The target is a DUF4326 domain-containing protein from Hyphomicrobiales.

Target sequence: MTPAQPQRLVLSRRRGFDLQAISQALNGLPAKRVSRPGPWGNPFTIEAVMAEMGLSREAAQARAVEAFGRWIAGLPTELAAHGQPPSRETIRAALAGHNLACWCAAGTPCHADILIAIANSVAPD

Starting nanobody, numbered sequentially along its chain: QVQLVESGGGPVEAGGSLRLSCAASGRTSDIYNMAWFRQAPGKEREFLSVLFLLINAISIADSVKGRFTMSRDPAKITVYLQMNGLKPEDTAVYYCAASTTFFYGLRPDSSEYDDWGQGTQVTVSS

Predicted starting complex, target first:
């Protein structure tokens, strides 16, 4: 009876892909998309980071996720401003107990991992 | 490279408490996560807890929730594991680990950590 642990899922365009069915089969949890467009997308796009910082796509992906984490935490990002991040409370209310899906390949950086951590963890103090 | 040094282990009677610490040195600005694992004789390494430094959040394994808590020193890259209500089955070598790679999910695989301490022995007697 141990609660399942939310995990990251990778979206696919293959015919027959069913996000909720895959999520249910994995660990019984519902899924939510956190890709763009939508309220949970990473506003720091890989393309913008590549252009602004002159980075390879792989390096820009990592930097975009780091920028998302800093933005959520209220820290400077050294990239273009994107307004106020959602609060930790808003993230928990919307995303706790859900597997989170995005296009990022397995084993690569993704802002979904940050959202999972915030939605389902506690502050150290 | 990051160097990790655990301390605070030792013998303790069942029901007792210990506080482990792990101090990080070297290229600590590159650390994304710090974690505690343990390994009992003849068993695989078991995840206990992780601190996500960038977002200042902690996840702890269900098996030790309510007895173990993780914390950090806000002034330096040092993490602690407070262990209360210790049982003989908690006897293990306790390891600190660090990763420069942002990991996936709440319970990271030990293979996702790049740097490990040498471990500190905790022995819980009845």
């Amino acid at each position: 009876m141990t609660p399942a642990q939310p995990q990251r899922l990778v979206l696919s365009r293959r015919r027959g892909f069913d996000l909720q069915a895959i999520s249910q089969a994995l660990n019984g949890l519902p899924a939510k998309r956190v890709s763009r467009p939508g309220p949970w997308g990473n506003p720091f796009t890989i393309e913008a980071v590549m252009a602004e910082m002159g980075l390879s796509r792989e390096a820009a992906q990592a930097r975009a996720v780091e920028a998302f984490g800093r933005w959520i935490a209220g820290l400077p990002t050294e990239l273009a401003a994107h307004g106020q991040p959602p609060s930790r409370e808003t993230i928990r209310a919307a995303l706790a107990g859900h597997n989170l899906a995005c296009w990022c390949a397995a084993g690569t950086p993704c802002h979904a991992d940050i959202l999972i951590a915030i939605a389902n963890s506690v502050a150290p103090d | 490279q990051v160097q990790l040094v655990e301390s605070g282990g030792g013998p303790v009677e069942a029901g007792g408490s210990l506080r482990l610490s792990c101090a990080a040195s070297g290229r600590t600005s590159d650390i994304y996560n710090m974690a505690w694992f343990r390994q009992a004789p003849g068993k695989e390494r078991e995840f206990l807890s992780v601190l996500f430094l960038l977002i200042n959040a902690i996840s702890i394994a269900d098996s030790v929730k309510g007895r173990f808590t993780m914390s950090r020193d806000p002034a330096k890259i040092t993490v602690y594991l407070q262990m209360n209500g210790l049982k003989p089955e908690d006897t293990a070598v306790y390891y600190c680990a660090a990763s420069t790679t942002f990991f996936y999910g709440l319970r990271p695989d030990s293979s996702e950590y790049d740097d490990w301490g040498q471990g500190t022995q905790v022995t819980v007697s009845s």

All structures and binding effects here are computed rather than measured.

What happens when the binder takes three swaps at once: leucine 54 to threonine, tyrosine 104 to tryptophan and arginine 107 to isoleucine? Leu54, in the CDR2 loop, rests against the target's Glu66, Gly69 and Arg70. In CDR3, Tyr104 meets target Asp113, and Arg107 meets target Gln5.

Result: Predicted binding is far weaker, and the starting nanobody remains the best design so far. The variant cannot be placed reliably on the target, and no single swap can be blamed.

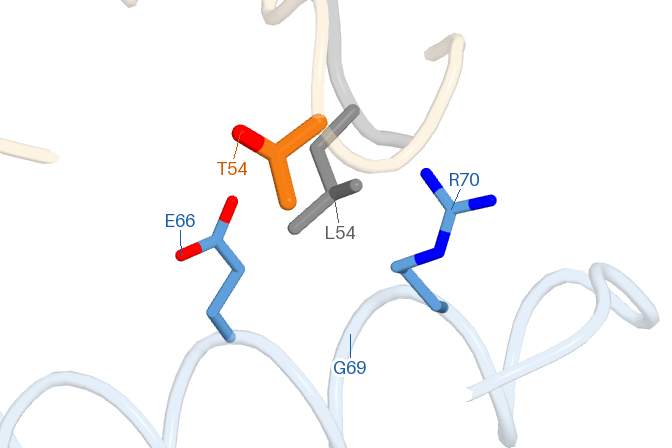
Leucine 54 to threonine, with the old side chain gray, the new one orange, and target Glu66, Gly69 and Arg70 blue. The close-ups each come from a single predicted structure, whose polar contacts are dashed; the text follows the consensus of the predictions, so the two can differ.

How does isoleucine 55 to glutamate fare? This CDR2 residue lies against the target's Ile114 and Ile118, and its backbone hydrogen-bonds to target Arg88.

Result: The swap is predicted to destabilize the complex greatly, and no dependable pose emerges. Burying a charge among nonpolar side chains probably costs more than the nearby arginine could repay.

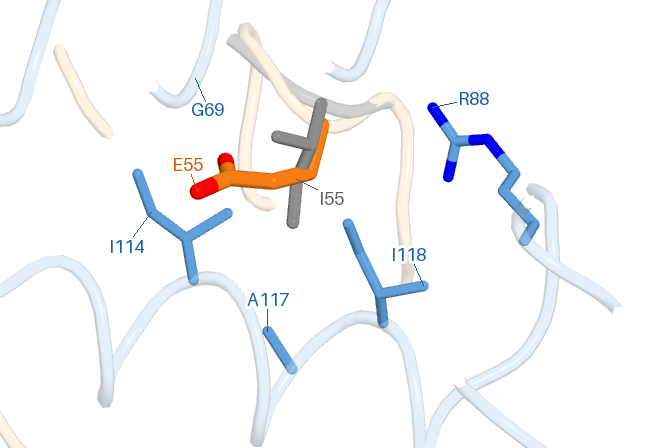
Isoleucine 55 to glutamate, laid onto the earlier pose beside target Arg88, Ile114 and Ile118.

What about changing CDR3 with phenylalanine 102 to lysine, leucine 106 to methionine and arginine 107 to histidine? Phe102 has no lasting partner, Leu106 sits on the target's Ile116, Ala117 and Asn120, and Arg107 touches target Gln5.

Result: This variant scores below the best design so far. None of the new residues holds on to the target, although binder Leu54, Phe103 and Tyr104 pick up target Leu75, Gly69 and Pro109, respectively. Losing the packing of Leu106 is a plausible cause, but this trial does not isolate it.

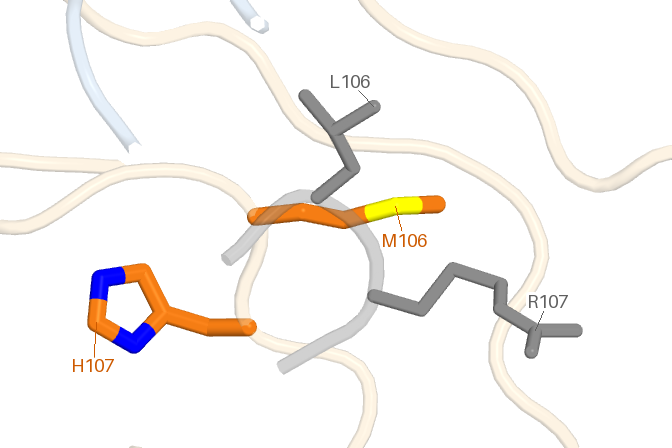
Leucine 106 to methionine and arginine 107 to histidine, with the old binder laid onto the new pose.

What does isoleucine 55 to serine do? It puts a small, polar side chain where the binder meets target Ile114 and Ile118, beside the backbone bond to target Arg88.

Result: Serine is predicted to weaken binding sharply, leaving the binder's placement uncertain. A short hydroxyl side chain is likely a poor cover for this hydrophobic patch, even without a charge.

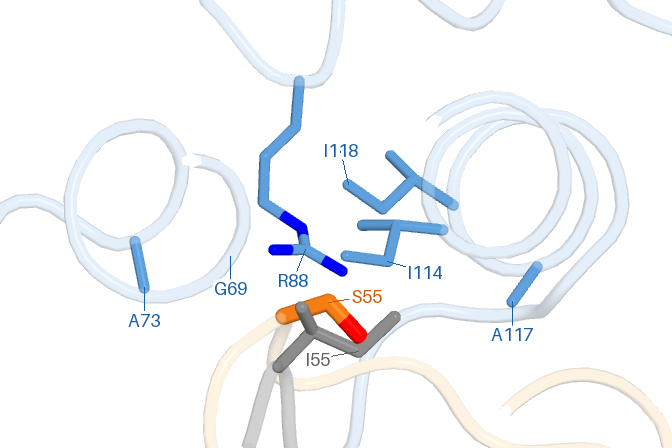
Isoleucine 55 to serine, near target Gly69, Arg88, Ile114 and Ile118.

Suppose the binder combines tyrosine 32 to phenylalanine, isoleucine 55 to valine and arginine 107 to tyrosine: what follows? Tyr32, in CDR1, hydrogen-bonds to target Glu66, Ile55 covers target Ile114 and Ile118, and Arg107 leans on target Gln5.

Result: Predicted binding is about the same, and the swaps are not kept. Phe32 only grazes Glu66, while Tyr107 gains a hydrogen bond to Gln5. Val55 keeps the backbone bond and touches target Gly69 and Ile118, and binder Phe102 reaches target Val65. Gains and losses may cancel.

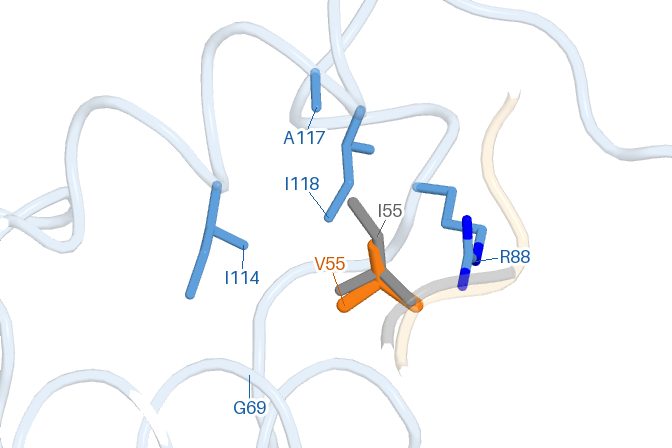
Isoleucine 55 to valine, among target Gly69, Arg88, Ile114 and Ile118.

Where do isoleucine 55 to alanine, phenylalanine 103 to tyrosine and glycine 105 to tyrosine leave the binder? Ile55 occupies the hydrophobic patch, whereas Phe103 and Gly105 in CDR3 merely brush target Asp113.

Result: The variant scores roughly level with the best design so far and is set aside. Ala55 retains target Arg88 and Ile114, Tyr103 hydrogen-bonds to the backbone of target Gly107, and Tyr105 skims target Gln5. Among other shifts, binder Leu54 moves from target Gly69 to Ile114, and binder Tyr32 loses its hydrogen bond. The new contacts may compensate for the smaller side chain at 55.

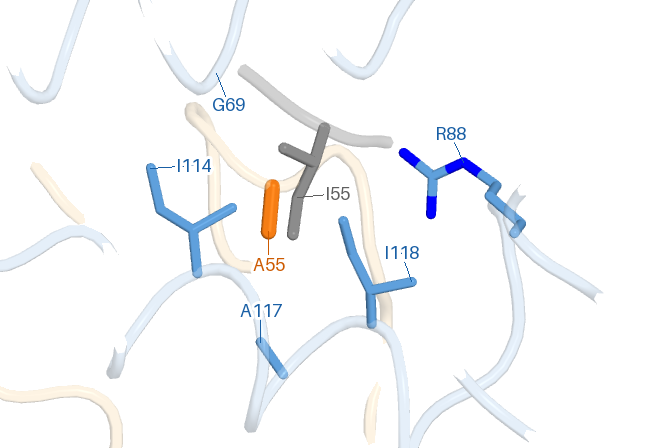
Isoleucine 55 to alanine, with target Arg88, Ile114 and Ile118.

What comes of isoleucine 58 to valine in CDR2? Ile58 pairs its backbone with that of target Val122 and lies against target Pro124.

Result: The swap is predicted to strengthen binding, and this becomes the best design so far. Val58 keeps both interactions. Binder Leu51 now reaches Pro124, while target Asp125 gains a backbone bond with binder Met70 and a contact with binder Ser71. The shorter side chain may let the target's tail settle closer along the nanobody.

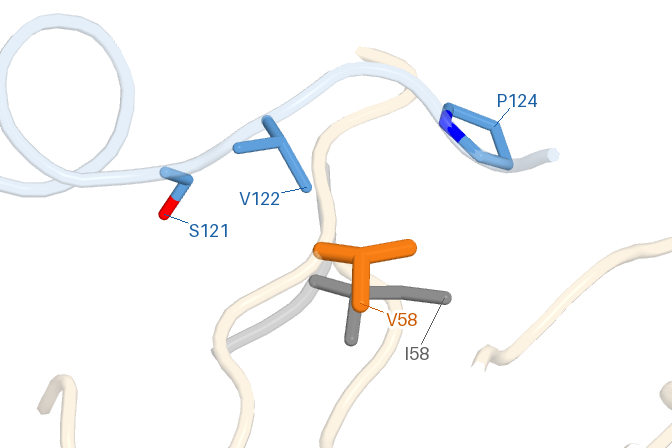
Isoleucine 58 to valine, beside target Ser121, Val122 and Pro124.

With Val58 in place, what is the effect of arginine 107 to asparagine? The binder's long, charged side chain rests on target Gln5.

Result: Predicted binding is essentially unchanged, and arginine stays. Asn107 scarcely reaches Gln5, which suggests that this contact contributes little.

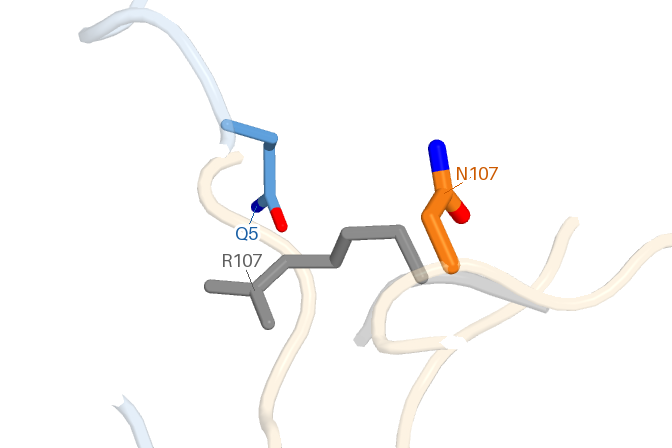
Arginine 107 to asparagine, next to target Gln5.

How does the complex respond to isoleucine 55 to tyrosine? In the best design so far, Ile55 touches target Ile118 and makes its backbone bond to target Arg88.

Result: Tyrosine scores far below isoleucine. It keeps the bond and spreads across target Gly69, Ile72, Ile114 and Ile118, and binder Tyr104 gains contacts too. However, binder Met70, Leu106 and Arg107 lose their links to target Asp125, Ile116 and Gln5, respectively. The bulky ring probably shifts the binder, buying local contact at the expense of the wider fit.

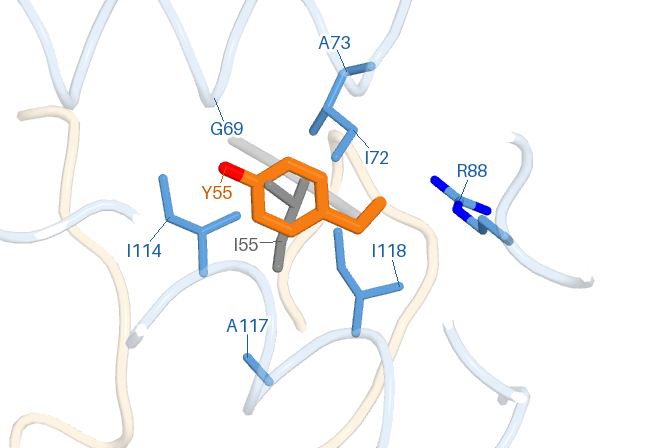
Isoleucine 55 to tyrosine, among target Gly69, Ile72, Ile114 and Ile118.

What would you expect from leucine 106 to tyrosine? This CDR3 leucine currently sits on the target's Ile116 and Asn120.

Result: Predicted binding is weaker. Tyr106 leaves those helix residues and lies against target Gln5, perhaps because the ring is too large for the leucine's place.

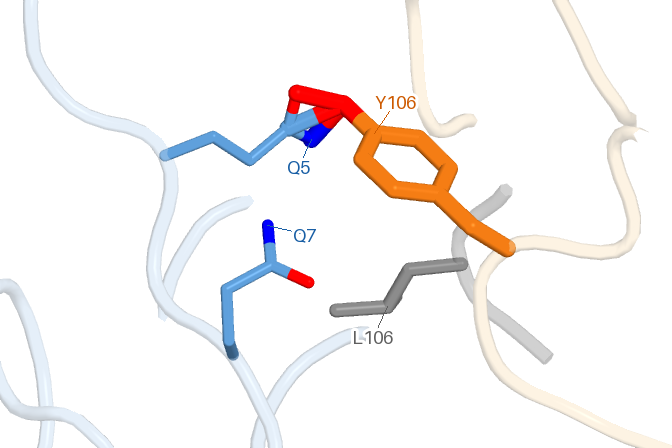
Leucine 106 to tyrosine near target Gln5 and Gln7, with the old binder laid onto the new pose.

And asparagine 56 to tryptophan? Asn56, in CDR2, touches Pro124 in the target's tail.

Result: The swap is predicted to destabilize the complex. Trp56 touches the same proline and finds no new partner, so the contacts do not explain the decline.

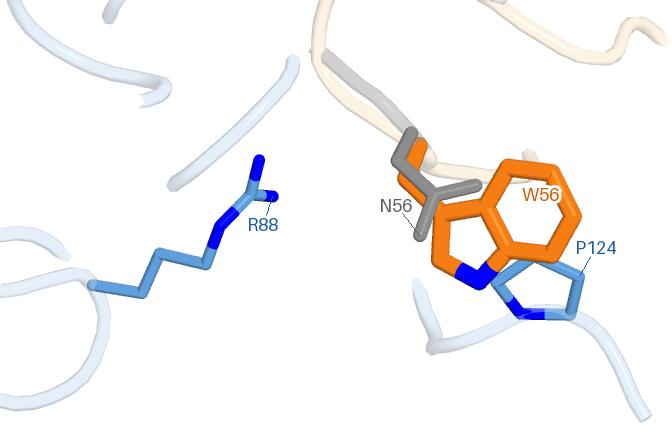
Asparagine 56 to tryptophan, with target Arg88 and Pro124.

What happens with phenylalanine 52 to histidine, one ring for another? The binder's Phe52 covers Ala117 on a target helix.

Result: Predicted binding is much weaker, with no trustworthy arrangement of the two proteins. The alanine side chain offers only a methyl group, which likely suits a nonpolar ring better than a smaller, polar one.

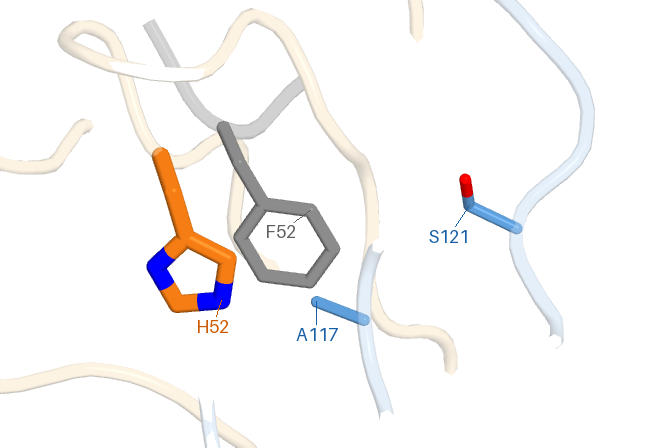
Phenylalanine 52 to histidine, near target Ala117 and Ser121.

How does leucine 106 to valine compare? The binder side chain that meets target Ile116 and Asn120 stays hydrophobic but becomes a carbon shorter.

Result: It scores far below the best design so far. Val106 makes no lasting contact, and binder Met70, Phe102 and Arg107 lose their links to target Asp125, Ile114 and Gln5, respectively. Since methionine and tyrosine also leave this site, it seems to need leucine's particular reach and shape.

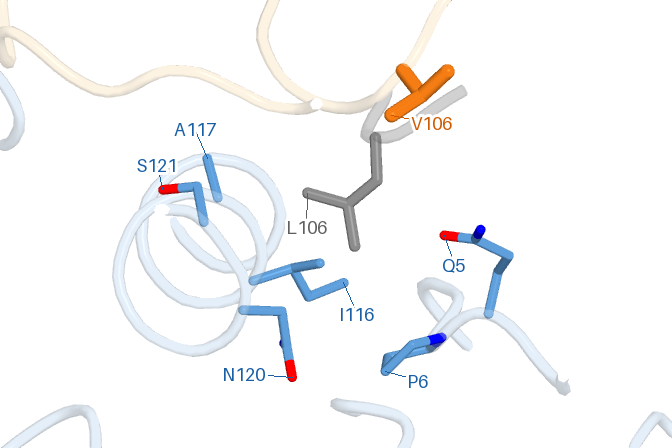
Leucine 106 to valine, with target Ile116, Ala117 and Asn120.

What do leucine 54 to isoleucine, alanine 57 to valine and glutamate 112 to lysine do together? In CDR2, Leu54 contacts target Gly69 and Arg70, and Ala57 lightly brushes target Arg88, Ser121, Val122 and Pro124. Glu112, in CDR3, has no regular partner on the target.

Result: They are predicted to strengthen binding greatly, and all three are carried forward. Ile54 keeps Arg70, Val57 settles against Ser121, and Lys112 stays unengaged. Binder Leu51 and Phe102 let go of target Pro124 and Ile114, respectively. Valine may fill space that alanine leaves open, but the credit cannot be divided among the swaps.

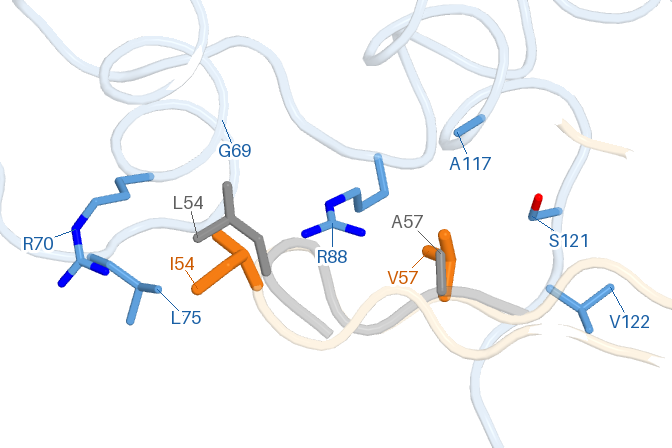
Leucine 54 to isoleucine and alanine 57 to valine, near target Gly69, Arg70 and Ser121.

What follows from tyrosine 32 to histidine? The binder's Tyr32 both lies against target Glu66 and hydrogen-bonds to it.

Result: Histidine is predicted to weaken binding. It hardly reaches Glu66, although binder Leu51 regains target Pro124. Phenylalanine also loses this hydrogen bond, so the bond probably depends on the reach of tyrosine's hydroxyl.

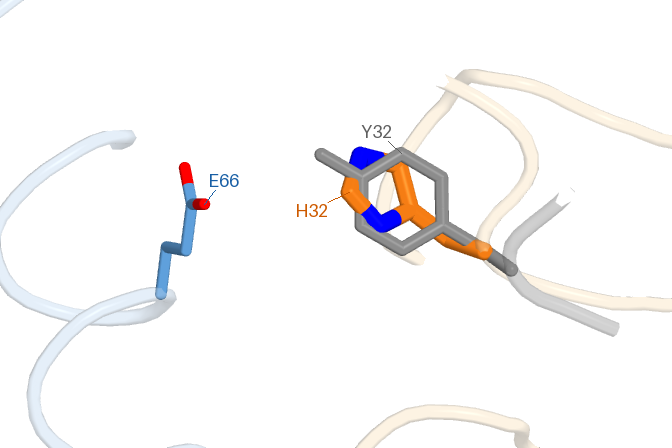
Tyrosine 32 to histidine, beside target Glu66.

What does removing a hydroxyl do in tyrosine 104 to phenylalanine? This CDR3 ring now lies across the target's Asp113, Ile114 and Ala117.

Result: Phenylalanine scores below tyrosine. The ring keeps the same partners, while binder Ile54 gains target Gly69 and binder Thr69 loses its packing against target Asp125. The hydroxyl appears useful, though the ring's contacts do not show why.

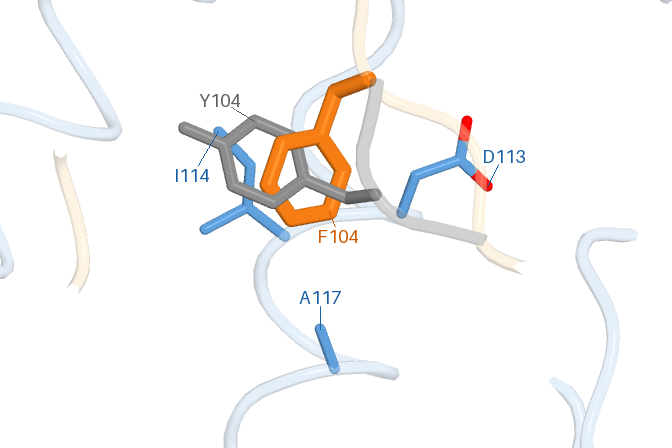
Tyrosine 104 to phenylalanine, with target Asp113, Ile114 and Ala117.

How does phenylalanine 102 to glutamate turn out? In the best design so far, this CDR3 ring rests on the target's Ala62 and Val65.

Result: The swap is predicted to stabilize the complex and is kept. Glu102 lies against target Glu66, while binder Tyr32 stops packing on that residue but keeps its hydrogen bond. Neighbouring negative charges should repel, so the contacts leave this gain unexplained.

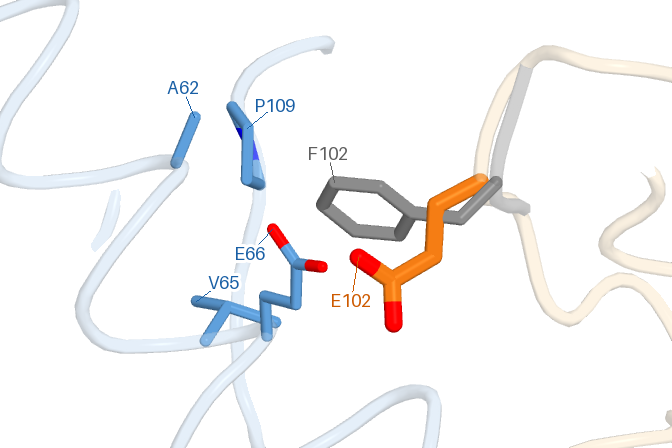
Phenylalanine 102 to glutamate, near target Ala62, Val65 and Glu66.

The best design overall carries Ile54, Val57, Val58, Glu102 and Lys112. Its predicted binding is far stronger than that of the starting nanobody, and its interface is modelled with confidence.

Final sequence: QVQLVESGGGPVEAGGSLRLSCAASGRTSDIYNMAWFRQAPGKEREFLSVLFLIINVVSIADSVKGRFTMSRDPAKITVYLQMNGLKPEDTAVYYCAASTTEFYGLRPDSSKYDDWGQGTQVTVSS

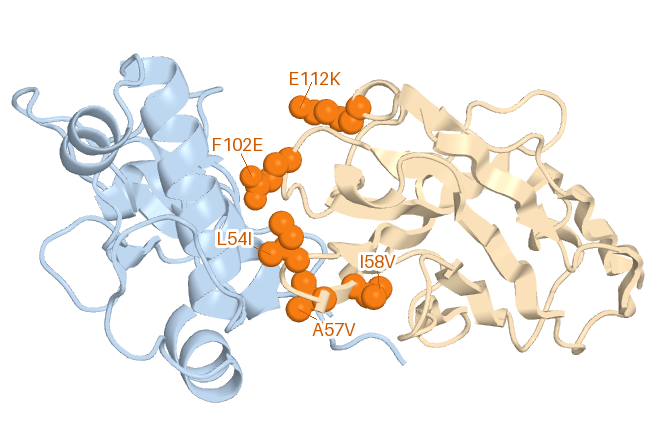
The whole final complex, with the target pale blue, the binder pale orange and the side chains that differ from the start as orange spheres.

So what does this target want from a binder? The predictions favor closely fitted, largely nonpolar cover for the target helix running from Asp113 to Asn120, supplied by the binder's Phe52, Ile55, Tyr104 and Leu106. Position 55 suits a modest aliphatic side chain, with valine and alanine tolerated at least alongside other swaps. Position 106 favors leucine, and position 104 favors a ring with its hydroxyl.

Along the target's tail, the predictions favor the binder's compact Val58, with backbone pairing to target Val122 and Asp125. At target Glu66, they favor a hydrogen bond from binder Tyr32 and, for unclear reasons, glutamate at binder position 102. The binder's Ile54, Val57 and Lys112 are supported only as a group, and position 107 appears permissive.

The binder swaps to avoid, by these predictions, are charged, polar or bulky residues at 55, histidine at 32 or 52, tryptophan at 56, and a shorter or aromatic side chain at 106.